# Reading a Minibinder's Interface on a GspE N-Terminal Domain

## The two chains and the site

The target is the N-terminal domain of a type II secretion system protein, GspE, from Phycisphaerales. The binder is a 66-residue helical minibinder.

Target sequence: MPLRIGDILVELGVLTEHMREEILDEQRIVGKPFGELAERMFSVDPTVIEDAWARQYEQIAGVFEFAGQRIDPAATSCVTPRQAWQFKLLPVRFEHGELMIATTRENLPRALRFAATQLGEVCFFVTTPAEQLAEHLQRIFPMPGFGLDTIEAPAPRFPRRAA

Starting binder sequence: MRRSESEEIELLASLAAGQRILDRYDQGKISPERAEVIFDMIGDNLSEADRAIFFEEIAAEIARRR

Computed backbone of the complex, before any changes:
């Protein structure tokens, strides 16, 4: 059974059990999302909240393993080699008319933004270890100098302006 | 008020997770009762407005698969 987002935040050491219970009590009163209340009541960083739901998503969907999986050229042709490495993703195949895309758990929020803004296909993500993603990207989209270090590197951060 | 970028990404991730649960249900790997619990857990991450969208889209996806 997958953990609730509050349980994940306790496991990560972001919240204590008492803080989680306080957030749940407030949630029952105001009806706001758990993550929003954690940010407001206990100053939890929004990126930590994003990490928590990415972890929950992986528990729900399971870790995707490439061993024995068919990778369909019709799917890989939906992105360019530059996009695949830049956004740390590999389209694998179509399932139920939707494009299945592998990424890492850590990169899932950024990959979802790419799909929402730049990809014209109806798609869904699965998560896989960085080593497996890099291995298959190197084979399918070889680019000199790109490898596991590329996948493990932190995503670029654009400056944010204060509102 | 318009949905923020973060809220949009959470909704998209939630819909994707819902689709994975439907796949597992169709494969016989998860009971209807367990699937409902998991859908509720996913919905708890969303605002009330986005939770409604999530359940509407899940219902629509179920209809499309039948």
């Amino acid at each position: 059974m997958p953990l609730r987002i509050g349980d994940i935040l306790v496991e990560l050491g972001v919240l204590t059990e008492h803080m989680r219970e306080e957030i749940l009590d407030e949630q029952r009163i105001v009806g706001k999302p758990f993550g929003e209340l954690a940010e407001r009541m206990f100053s939890v960083d929004p990126t930590v909240i994003e990490d928590a739901w990415a972890r929950q998503y992986e528990q729900i969907a399971g870790v995707f393993e490439f061993a024995g999986q068919r990778i369909d050229p019709a799917a890989t042709s939906c992105v360019t080699p530059r996009q695949a490495w830049q956004f740390k993703l590999l389209p694998v195949r179509f399932e139920h008319g939707e494009l299945m895309i592998a990424t890492t758990r850590e990169n899932l929020p950024r990959a979802l933004r790419f799909a929402a803004t730049q990809l014209g296909e109806v798609c869904f993500f699965v998560t896989t270890p960085a080593e497996q993603l890099a291995e298959h990207l190197q084979r399918i989209f070889p680019m000199p100098g790109f490898g596991l270090d590329t996948i493990e590197a932190p995503a670029p951060r654009f400056p944010r302006r204060a509102a | 008020m318009r949905r923020s970028e973060s809220e949009e990404i959470e909704l998209l991730a939630s819909l994707a997770a819902g689709q994975r649960i439907l796949d597992r249900y169709d494969q016989g790997k998860i009971s209807p009762e367990r699937a409902e619990v998991i859908f509720d857990m996913i919905g708890d991450n969303l605002s009330e407005a986005d939770r409604a969208i999530f359940f509407e889209e899940i219902a629509a996806e179920i209809a499309r698969r039948r």

Everything said here about structure and binding is computed; none of it has been measured.

The target site is mixed. Its helices offer a nonpolar surface that includes Trp53, Tyr57, Ile60, Pro109 and Leu112. Beside it lie a loop at Gly31 to Pro33, an N-terminal stretch with Leu3 and Arg4, and strands carrying Glu95 and Glu98.

Each variant below is built from the working design, meaning the best one so far, and replaces it only if it is predicted to bind better.

## Helix 1 and its partners

Problem: Does mutating isoleucine 9 to leucine (helix 1) and arginine 34 to leucine (helix 2) compromise binding relative to the working design, here the starting binder? The model finds no reliable placement for that binder, so the old contacts are unknown.

Solution: No, the variant is predicted to match it, and the starting binder stays. The variant has no reliable placement either, so contacts cannot explain the result. Leucine and isoleucine are, at least, similar in size and greasiness.

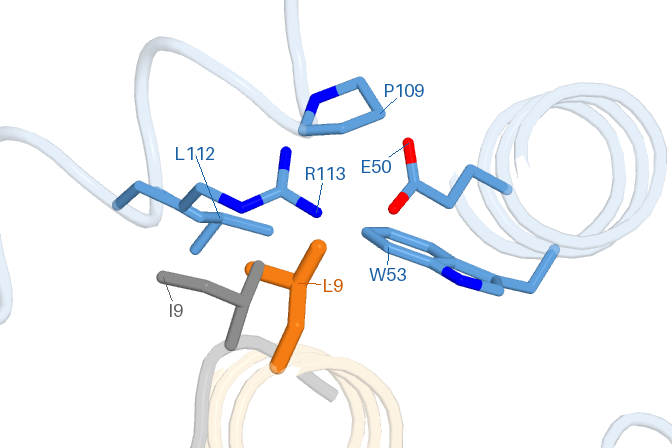
Isoleucine 9 to leucine, with the old side chain in gray, the new one in orange and the target's Glu50, Trp53, Pro109, Leu112 and Arg113 in blue. The close-ups each come from a single predicted structure, whose polar contacts are dashed; the text counts only contacts that most of the models share.

Problem: Does mutating leucine 12 to isoleucine and arginine 24 to valine, both on helix 1, improve binding to the target? The old contacts are still unresolved.

Solution: No, predicted binding gets worse, and the starting binder stays. Arginine 24 loses its charge and much of its length, but without a dependable pose the cause remains open.

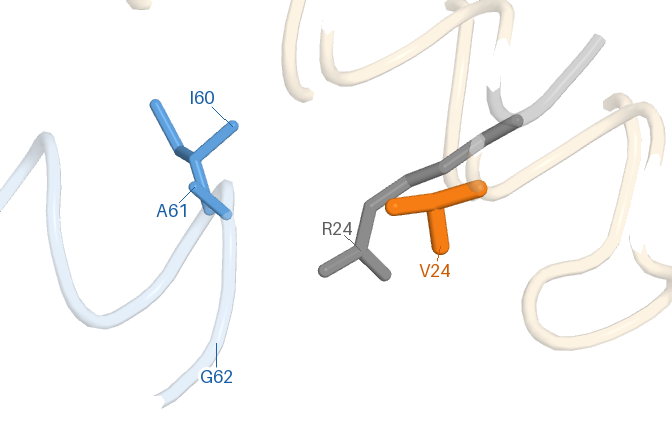
Arginine 24 to valine, near the target's Ile60, Ala61 and Gly62.

Problem: Does mutating isoleucine 9 to phenylalanine, together with serine 47 to threonine in the loop before helix 3, hurt the binder's binding? Neither old residue has a contact that can be trusted.

Solution: No, it is predicted to help, and by a large margin. This variant becomes the working design. Phe9 now lies against the target's Glu50, Trp53, Pro109 and Arg113, while Thr47 rests on Pro33. An aromatic ring probably suits the Trp53 patch, though the two mutations' shares can't be separated.

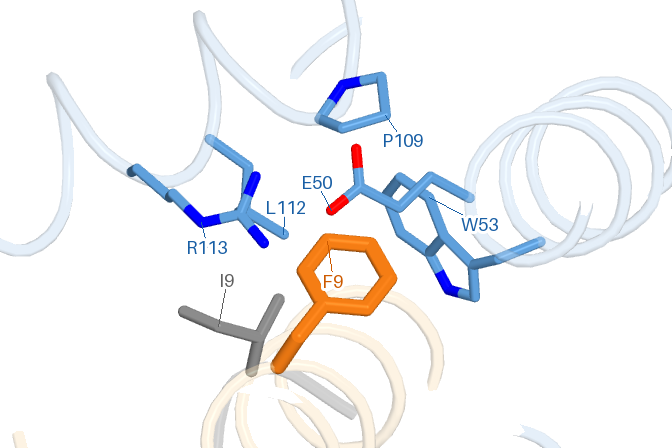
Isoleucine 9 to phenylalanine, with the old binder laid onto the new pose, beside the target's Glu50, Trp53, Pro109, Leu112 and Arg113.

## Helix 2 and the start of helix 3

Problem: Relative to the working design, is the variant with isoleucine 38 to methionine (helix 2) and glutamate 48 to arginine (helix 3) a tighter or a looser binder? Ile38 touches the target's Leu3 and Ile60; Glu48 has no lasting contact.

Solution: Tighter, by prediction, and it becomes the working design. Met38 shifts to the target's Pro2. Arg48 sits against Gly31, and its side chain hydrogen-bonds to the backbone of Arg28. That new bond may help, but the mutations were made together.

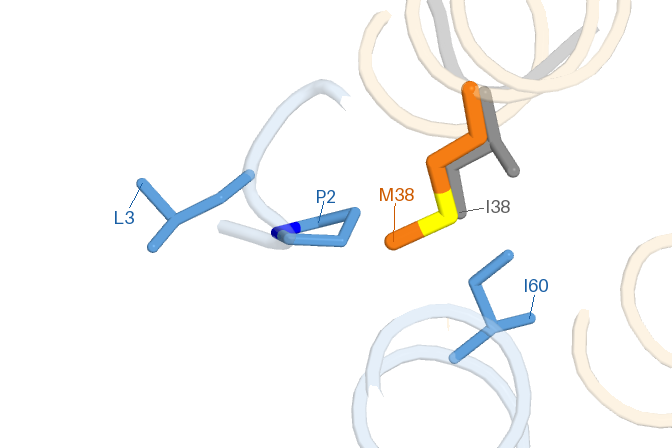
Isoleucine 38 to methionine, near the target's Pro2, Leu3 and Ile60.

## Position 9 and its surroundings

Problem: Describe the change in predicted affinity when phenylalanine 9 becomes serine and threonine 47 becomes phenylalanine. Phe9 covers the target's Glu50, Trp53, Pro109, Leu112 and Arg113; Thr47 rests on Pro33.

Solution: Predicted affinity falls steeply, and the working design stays. No dependable pose survives. Serine is probably too small and polar to replace Phe9 on this nonpolar patch, though Phe47 may contribute to the loss.

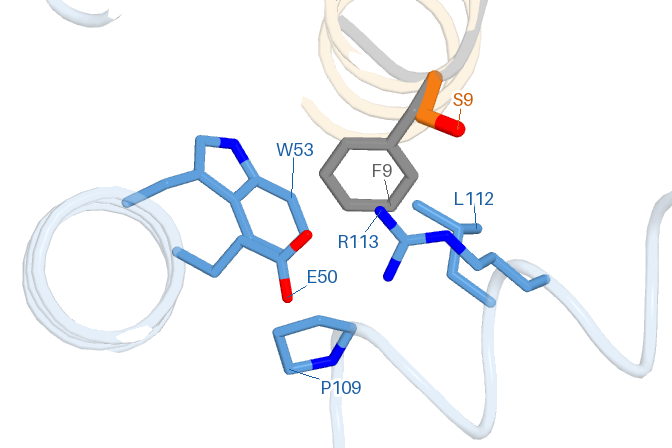
Phenylalanine 9 to serine, with the variant laid onto the earlier design's pose, beside the target's Glu50, Trp53, Pro109, Leu112 and Arg113.

Problem: Is the variant with phenylalanine 9 to isoleucine and glutamine 19 to lysine expected to keep, gain or lose binding to the target? Phe9 has the contacts just described, and Gln19, also on helix 1, hydrogen-bonds to the target's Glu98.

Solution: It is likely to lose binding, so the working design stays. Ile9 holds on to Leu112 and Arg113 only, while Lys19 forms a salt bridge with Glu98. The lost aromatic contact may outweigh the gained charge pair.

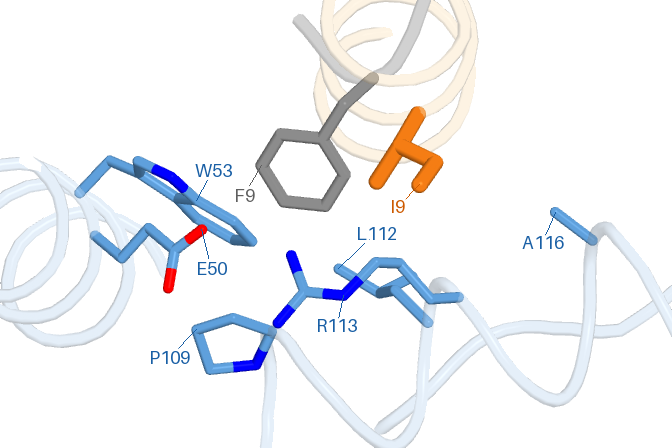
Phenylalanine 9 to isoleucine, near the target's Glu50, Trp53, Pro109, Leu112, Arg113 and Ala116.

Problem: Does mutating glutamate 7 to aspartate and phenylalanine 9 to tyrosine compromise binding relative to the working design? Glu7 sits near the target's Glu36, which has the same charge; Phe9 covers the Trp53 patch.

Solution: Yes, the predicted loss is large, and the working design stays. The model no longer finds a reliable pose. Tyrosine's added hydroxyl may sit poorly on a nonpolar patch, but Asp7's part is unknown.

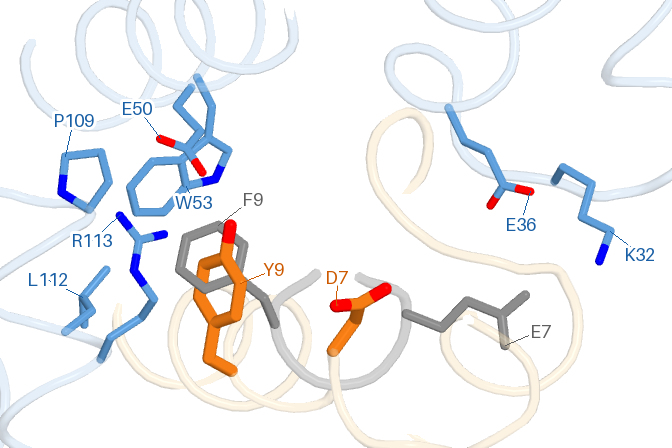
Glutamate 7 to aspartate and phenylalanine 9 to tyrosine, near the target's Lys32, Glu36, Glu50, Trp53, Pro109, Leu112 and Arg113.

## The groove between helices 1 and 2

Problem: Does mutating alanine 17 to lysine (helix 1) and isoleucine 42 to arginine (helix 2) improve binding to the target? Ala17 rests on the target's Tyr57, and Ile42 only grazes Gln56 and Ile60.

Solution: No, predicted binding is far worse, and the working design stays. Lys17 does reach Trp53, Gln56 and Ile60, with a hydrogen bond to Gln56, but Arg42 finds no lasting contact. Two charges placed by a largely nonpolar surface may cost more than the new contacts return.

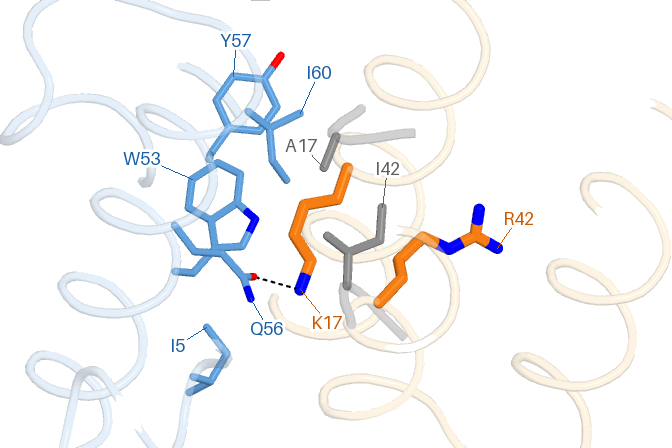
Alanine 17 to lysine and isoleucine 42 to arginine, near the target's Ile5, Trp53, Gln56, Tyr57 and Ile60.

Problem: Does mutating alanine 13 to methionine (helix 1) and methionine 41 to lysine (helix 2) hurt the binder's binding? Ala13 rests on the target's Trp53; Met41 touches Pro2, Leu3 and Arg4.

Solution: Yes, it is predicted to hurt badly, and the working design stays. Met13 spans Trp53, Tyr57 and Leu108, but the whole pose shifts, and Phe9 loses Leu112. Lys41 puts a positive charge beside Arg4, a plausible source of repulsion.

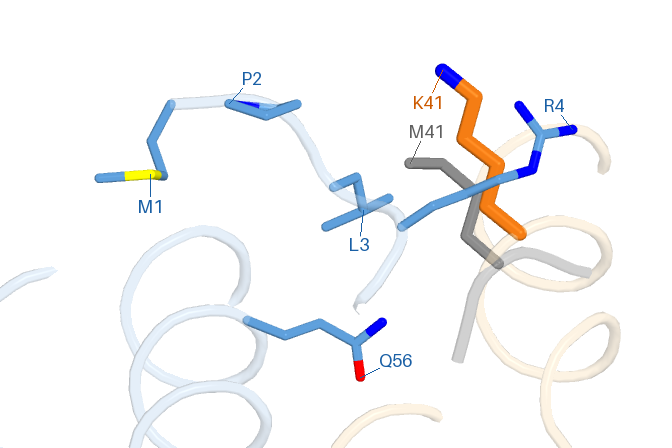
Methionine 41 to lysine, near the target's Met1, Pro2, Leu3, Arg4 and Gln56.

Problem: Relative to the working design, is the variant with glutamine 19 to arginine and methionine 41 to alanine a tighter or a looser binder of the target? Gln19 hydrogen-bonds to Glu98, and Met41 touches Pro2, Leu3 and Arg4.

Solution: Tighter, by prediction, and it becomes the working design. Arg19 has no lasting contact, while Ala41 keeps Leu3 and Arg4. Met38 moves from Pro2 to Leu3 and Ile60, and Ile42 now rests on Ile60. The smaller residue at 41 may let these neighbors settle, though Arg19 could also matter.

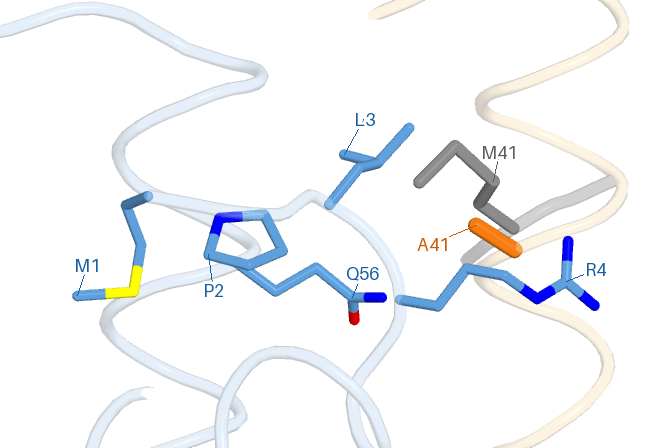
Methionine 41 to alanine, near the target's Met1, Pro2, Leu3, Arg4 and Gln56.

Problem: Describe the change in predicted affinity when alanine 13 and arginine 34 both become leucine. Ala13 rests on the target's Trp53, and Arg34 just grazes Leu3.

Solution: Predicted affinity falls, and the working design stays. Leu13 touches Trp53 and Leu112, but Phe9 gives up its own contact with Leu112. The bulkier side chain may be crowding Phe9, and the change at 34 can't be ruled out as a cause.

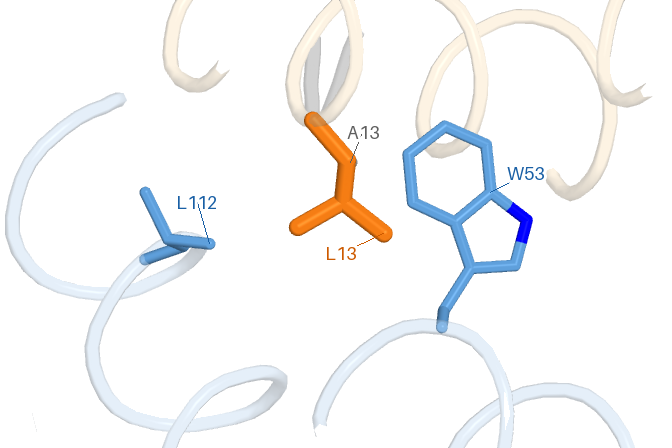
Alanine 13 to leucine, near the target's Trp53 and Leu112.

Problem: Is the variant with aspartate 40 to phenylalanine and isoleucine 42 to tyrosine, both on helix 2, expected to keep, gain or lose binding to the target? Asp40 forms a salt bridge with the target's Arg4, and Ile42 rests on Ile60.

Solution: It is likely to lose a great deal of binding, so the working design stays. Phe40 only grazes Arg4. Tyr42 lies on Gln56, and its side chain hydrogen-bonds to the backbone of Gln56 and Tyr57. Losing the charge pair with Arg4 is one likely cost.

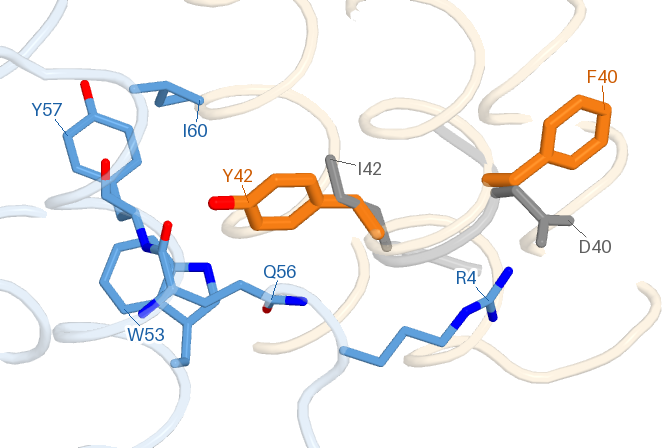
Aspartate 40 to phenylalanine and isoleucine 42 to tyrosine, near the target's Arg4, Trp53, Gln56, Tyr57 and Ile60.

## The glycine 31 loop

Problem: Does mutating glutamine 27 to serine (helix 1) and arginine 48 to aspartate (helix 3) compromise binding relative to the working design? Gln27 grazes the target's Glu95 and His96. Arg48 reaches the backbone of Arg28 with its side chain, and pairs backbone to backbone with Gly31.

Solution: No, it is predicted to match it, and the working design stays. Ser27 makes no lasting contact. Asp48 loses the bond to Arg28 but keeps the backbone pairing with Gly31, which may be why the swap is tolerated.

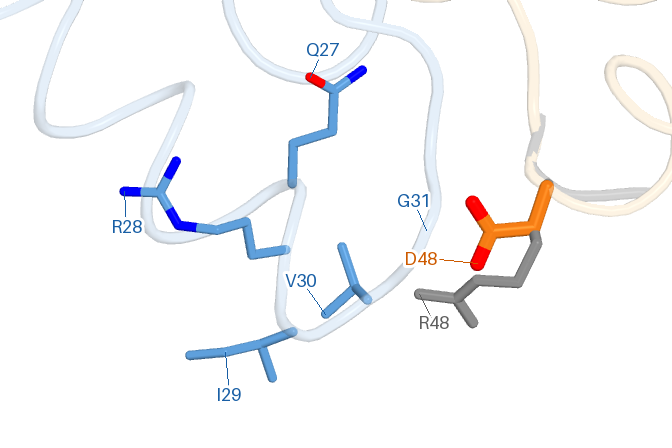
Arginine 48 to aspartate, near the target's Gln27, Arg28, Ile29, Val30 and Gly31.

## Along helix 1, with helix 2 alongside

Problem: Does mutating arginine 20 to valine (helix 1) and alanine 41 to arginine (helix 2) improve binding to the target? Arg20 lies on the target's Tyr57 and Phe124; Ala41 touches Leu3 and Arg4.

Solution: No, predicted binding is far worse, and the working design stays. Val20 keeps its contacts and adds Ala61. Arg41 hydrogen-bonds to the backbone of Pro2 but crowds Arg4 with a matching charge, and Met38 loses Leu3 and Ile60. Repulsion at Arg4 is a likely contributor.

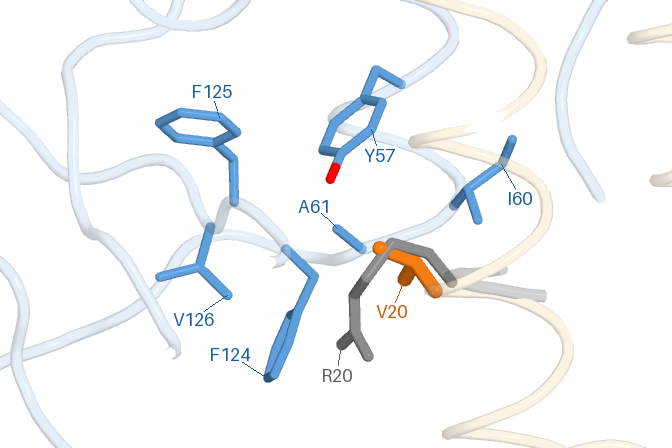
Arginine 20 to valine, near the target's Tyr57, Ile60, Ala61, Phe124, Phe125 and Val126.

Problem: Does mutating leucine 12 to tryptophan and methionine 38 to valine hurt the binder's binding? Leu12 rests on the target's Leu112 and Ala116, and Met38 on Leu3 and Ile60.

Solution: No, predicted binding is essentially unchanged, and the working design stays. Trp12 adds Ala115 and Cys123, while Val38 keeps only Ile60 and Phe9 loses Pro109. Gains and losses may roughly cancel.

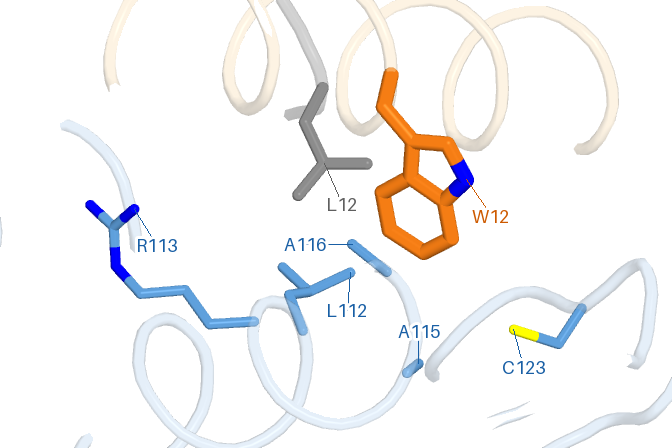
Leucine 12 to tryptophan, near the target's Leu112, Arg113, Ala115, Ala116 and Cys123.

Problem: Relative to the working design, is the variant with leucine 11 to phenylalanine and aspartate 23 to tyrosine, both on helix 1, a tighter or a looser binder of the target? Leu11 has no lasting contact, and Asp23 sits near the like-charged Glu98.

Solution: Looser, by prediction, and the working design stays. Phe11 still touches nothing steadily, while Tyr23 hydrogen-bonds to Glu95 and lies on His96. These contacts look favorable, so they don't explain the drop.

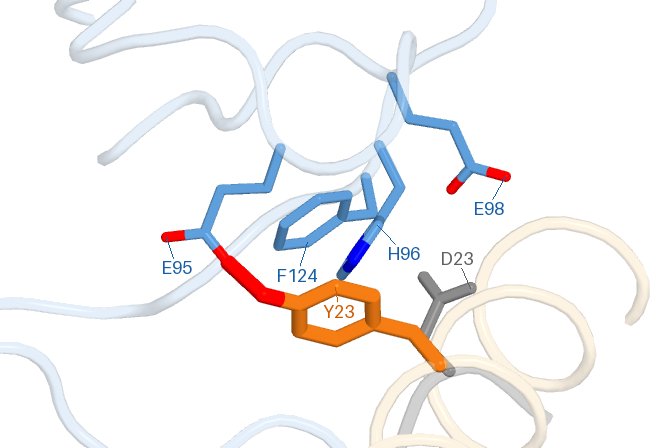
Aspartate 23 to tyrosine, near the target's Glu95, His96, Glu98 and Phe124.

Problem: Describe the change in predicted affinity when arginine 20 becomes lysine and aspartate 23 becomes glycine. Arg20 lies on the target's Tyr57 and Phe124, and Asp23 is close to Glu98.

Solution: Predicted affinity falls, and the working design stays. Lys20 touches Ala61 and Phe124 but not Tyr57, Gly23 touches nothing steadily, and Asp40 loses its salt bridge with Arg4. Glycine tends to loosen helices, which may contribute.

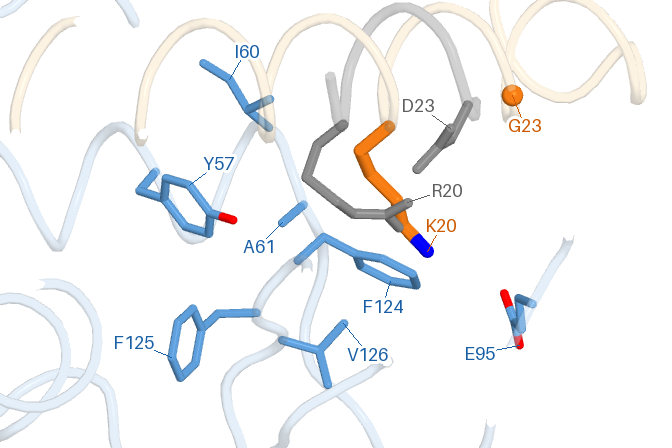
Arginine 20 to lysine and aspartate 23 to glycine, near the target's Tyr57, Ile60, Ala61, Glu95, Phe124, Phe125 and Val126.

Problem: Is the variant with phenylalanine 9 to aspartate (helix 1) and asparagine 45 to methionine (helix 2) expected to keep, gain or lose binding to the target? Phe9 covers Trp53, Pro109, Leu112 and Arg113, and Asn45 hydrogen-bonds to Gln56.

Solution: It is likely to lose much of its binding, so the working design stays. The pose shifts, Asp9 only grazes Arg113 and Ala116, and Met45 lies on Glu50. A small, charged side chain is probably a poor substitute for Phe9 here.

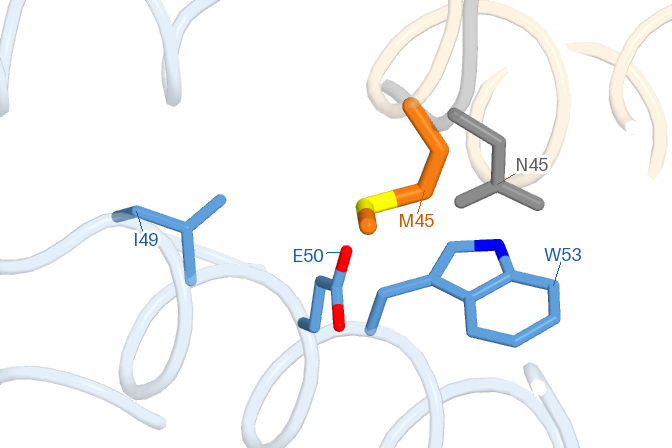
Asparagine 45 to methionine, with the old binder laid onto the new pose, near the target's Ile49, Glu50 and Trp53.

## The finished complex

The best design overall is the variant that brought in Arg19 and Ala41, on top of Phe9, Thr47, Met38 and Arg48. It is predicted to bind far better than the starting binder, with a confident modelled interface.

Final binder sequence: MRRSESEEFELLASLAAGRRILDRYDQGKISPERAEVMFDAIGDNLTRADRAIFFEEIAAEIARRR

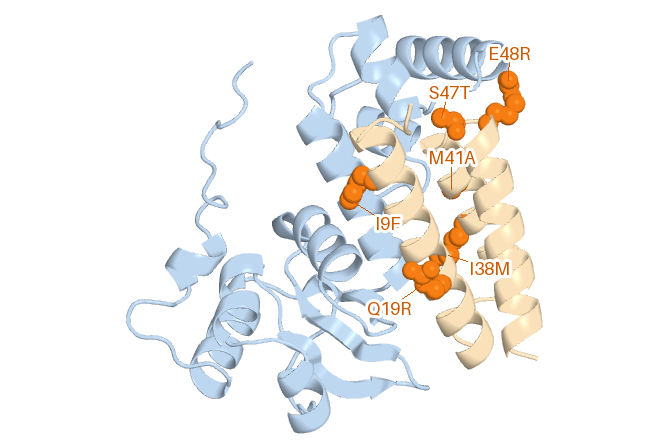
The whole final complex, with the target in pale blue, the binder in pale orange and the side chains that differ from the start as orange spheres.

## What this target wants from a binder

The predictions favor a large, purely nonpolar aromatic at position 9, set against the target's Trp53, Pro109 and Leu112. From phenylalanine, every change tried there (serine, isoleucine, tyrosine, aspartate) lowers predicted binding, though always with a second mutation alongside.

Near that anchor, small looks better. Alanine 13 sits on Trp53, and both bulkier replacements do worse. Alanine 17 faces Tyr57, where lysine came with a large loss. Position 12 needs a nonpolar side chain, and leucine or tryptophan appears to serve.

On helix 2, the target's Arg4 favors an acid at 40 and argues against positive charge at 41, where lysine and arginine both came with large losses. Nonpolar residues suit 38 and 42, beside Ile60. Position 48 looks tolerant, since arginine and aspartate are predicted to do equally well.

The edge near Glu95 and Glu98 is less clear. Asp23 looks badly placed by charge, yet neither tyrosine nor glycine came out ahead. Almost every lesson rests on paired mutations, so single changes would be the natural next test.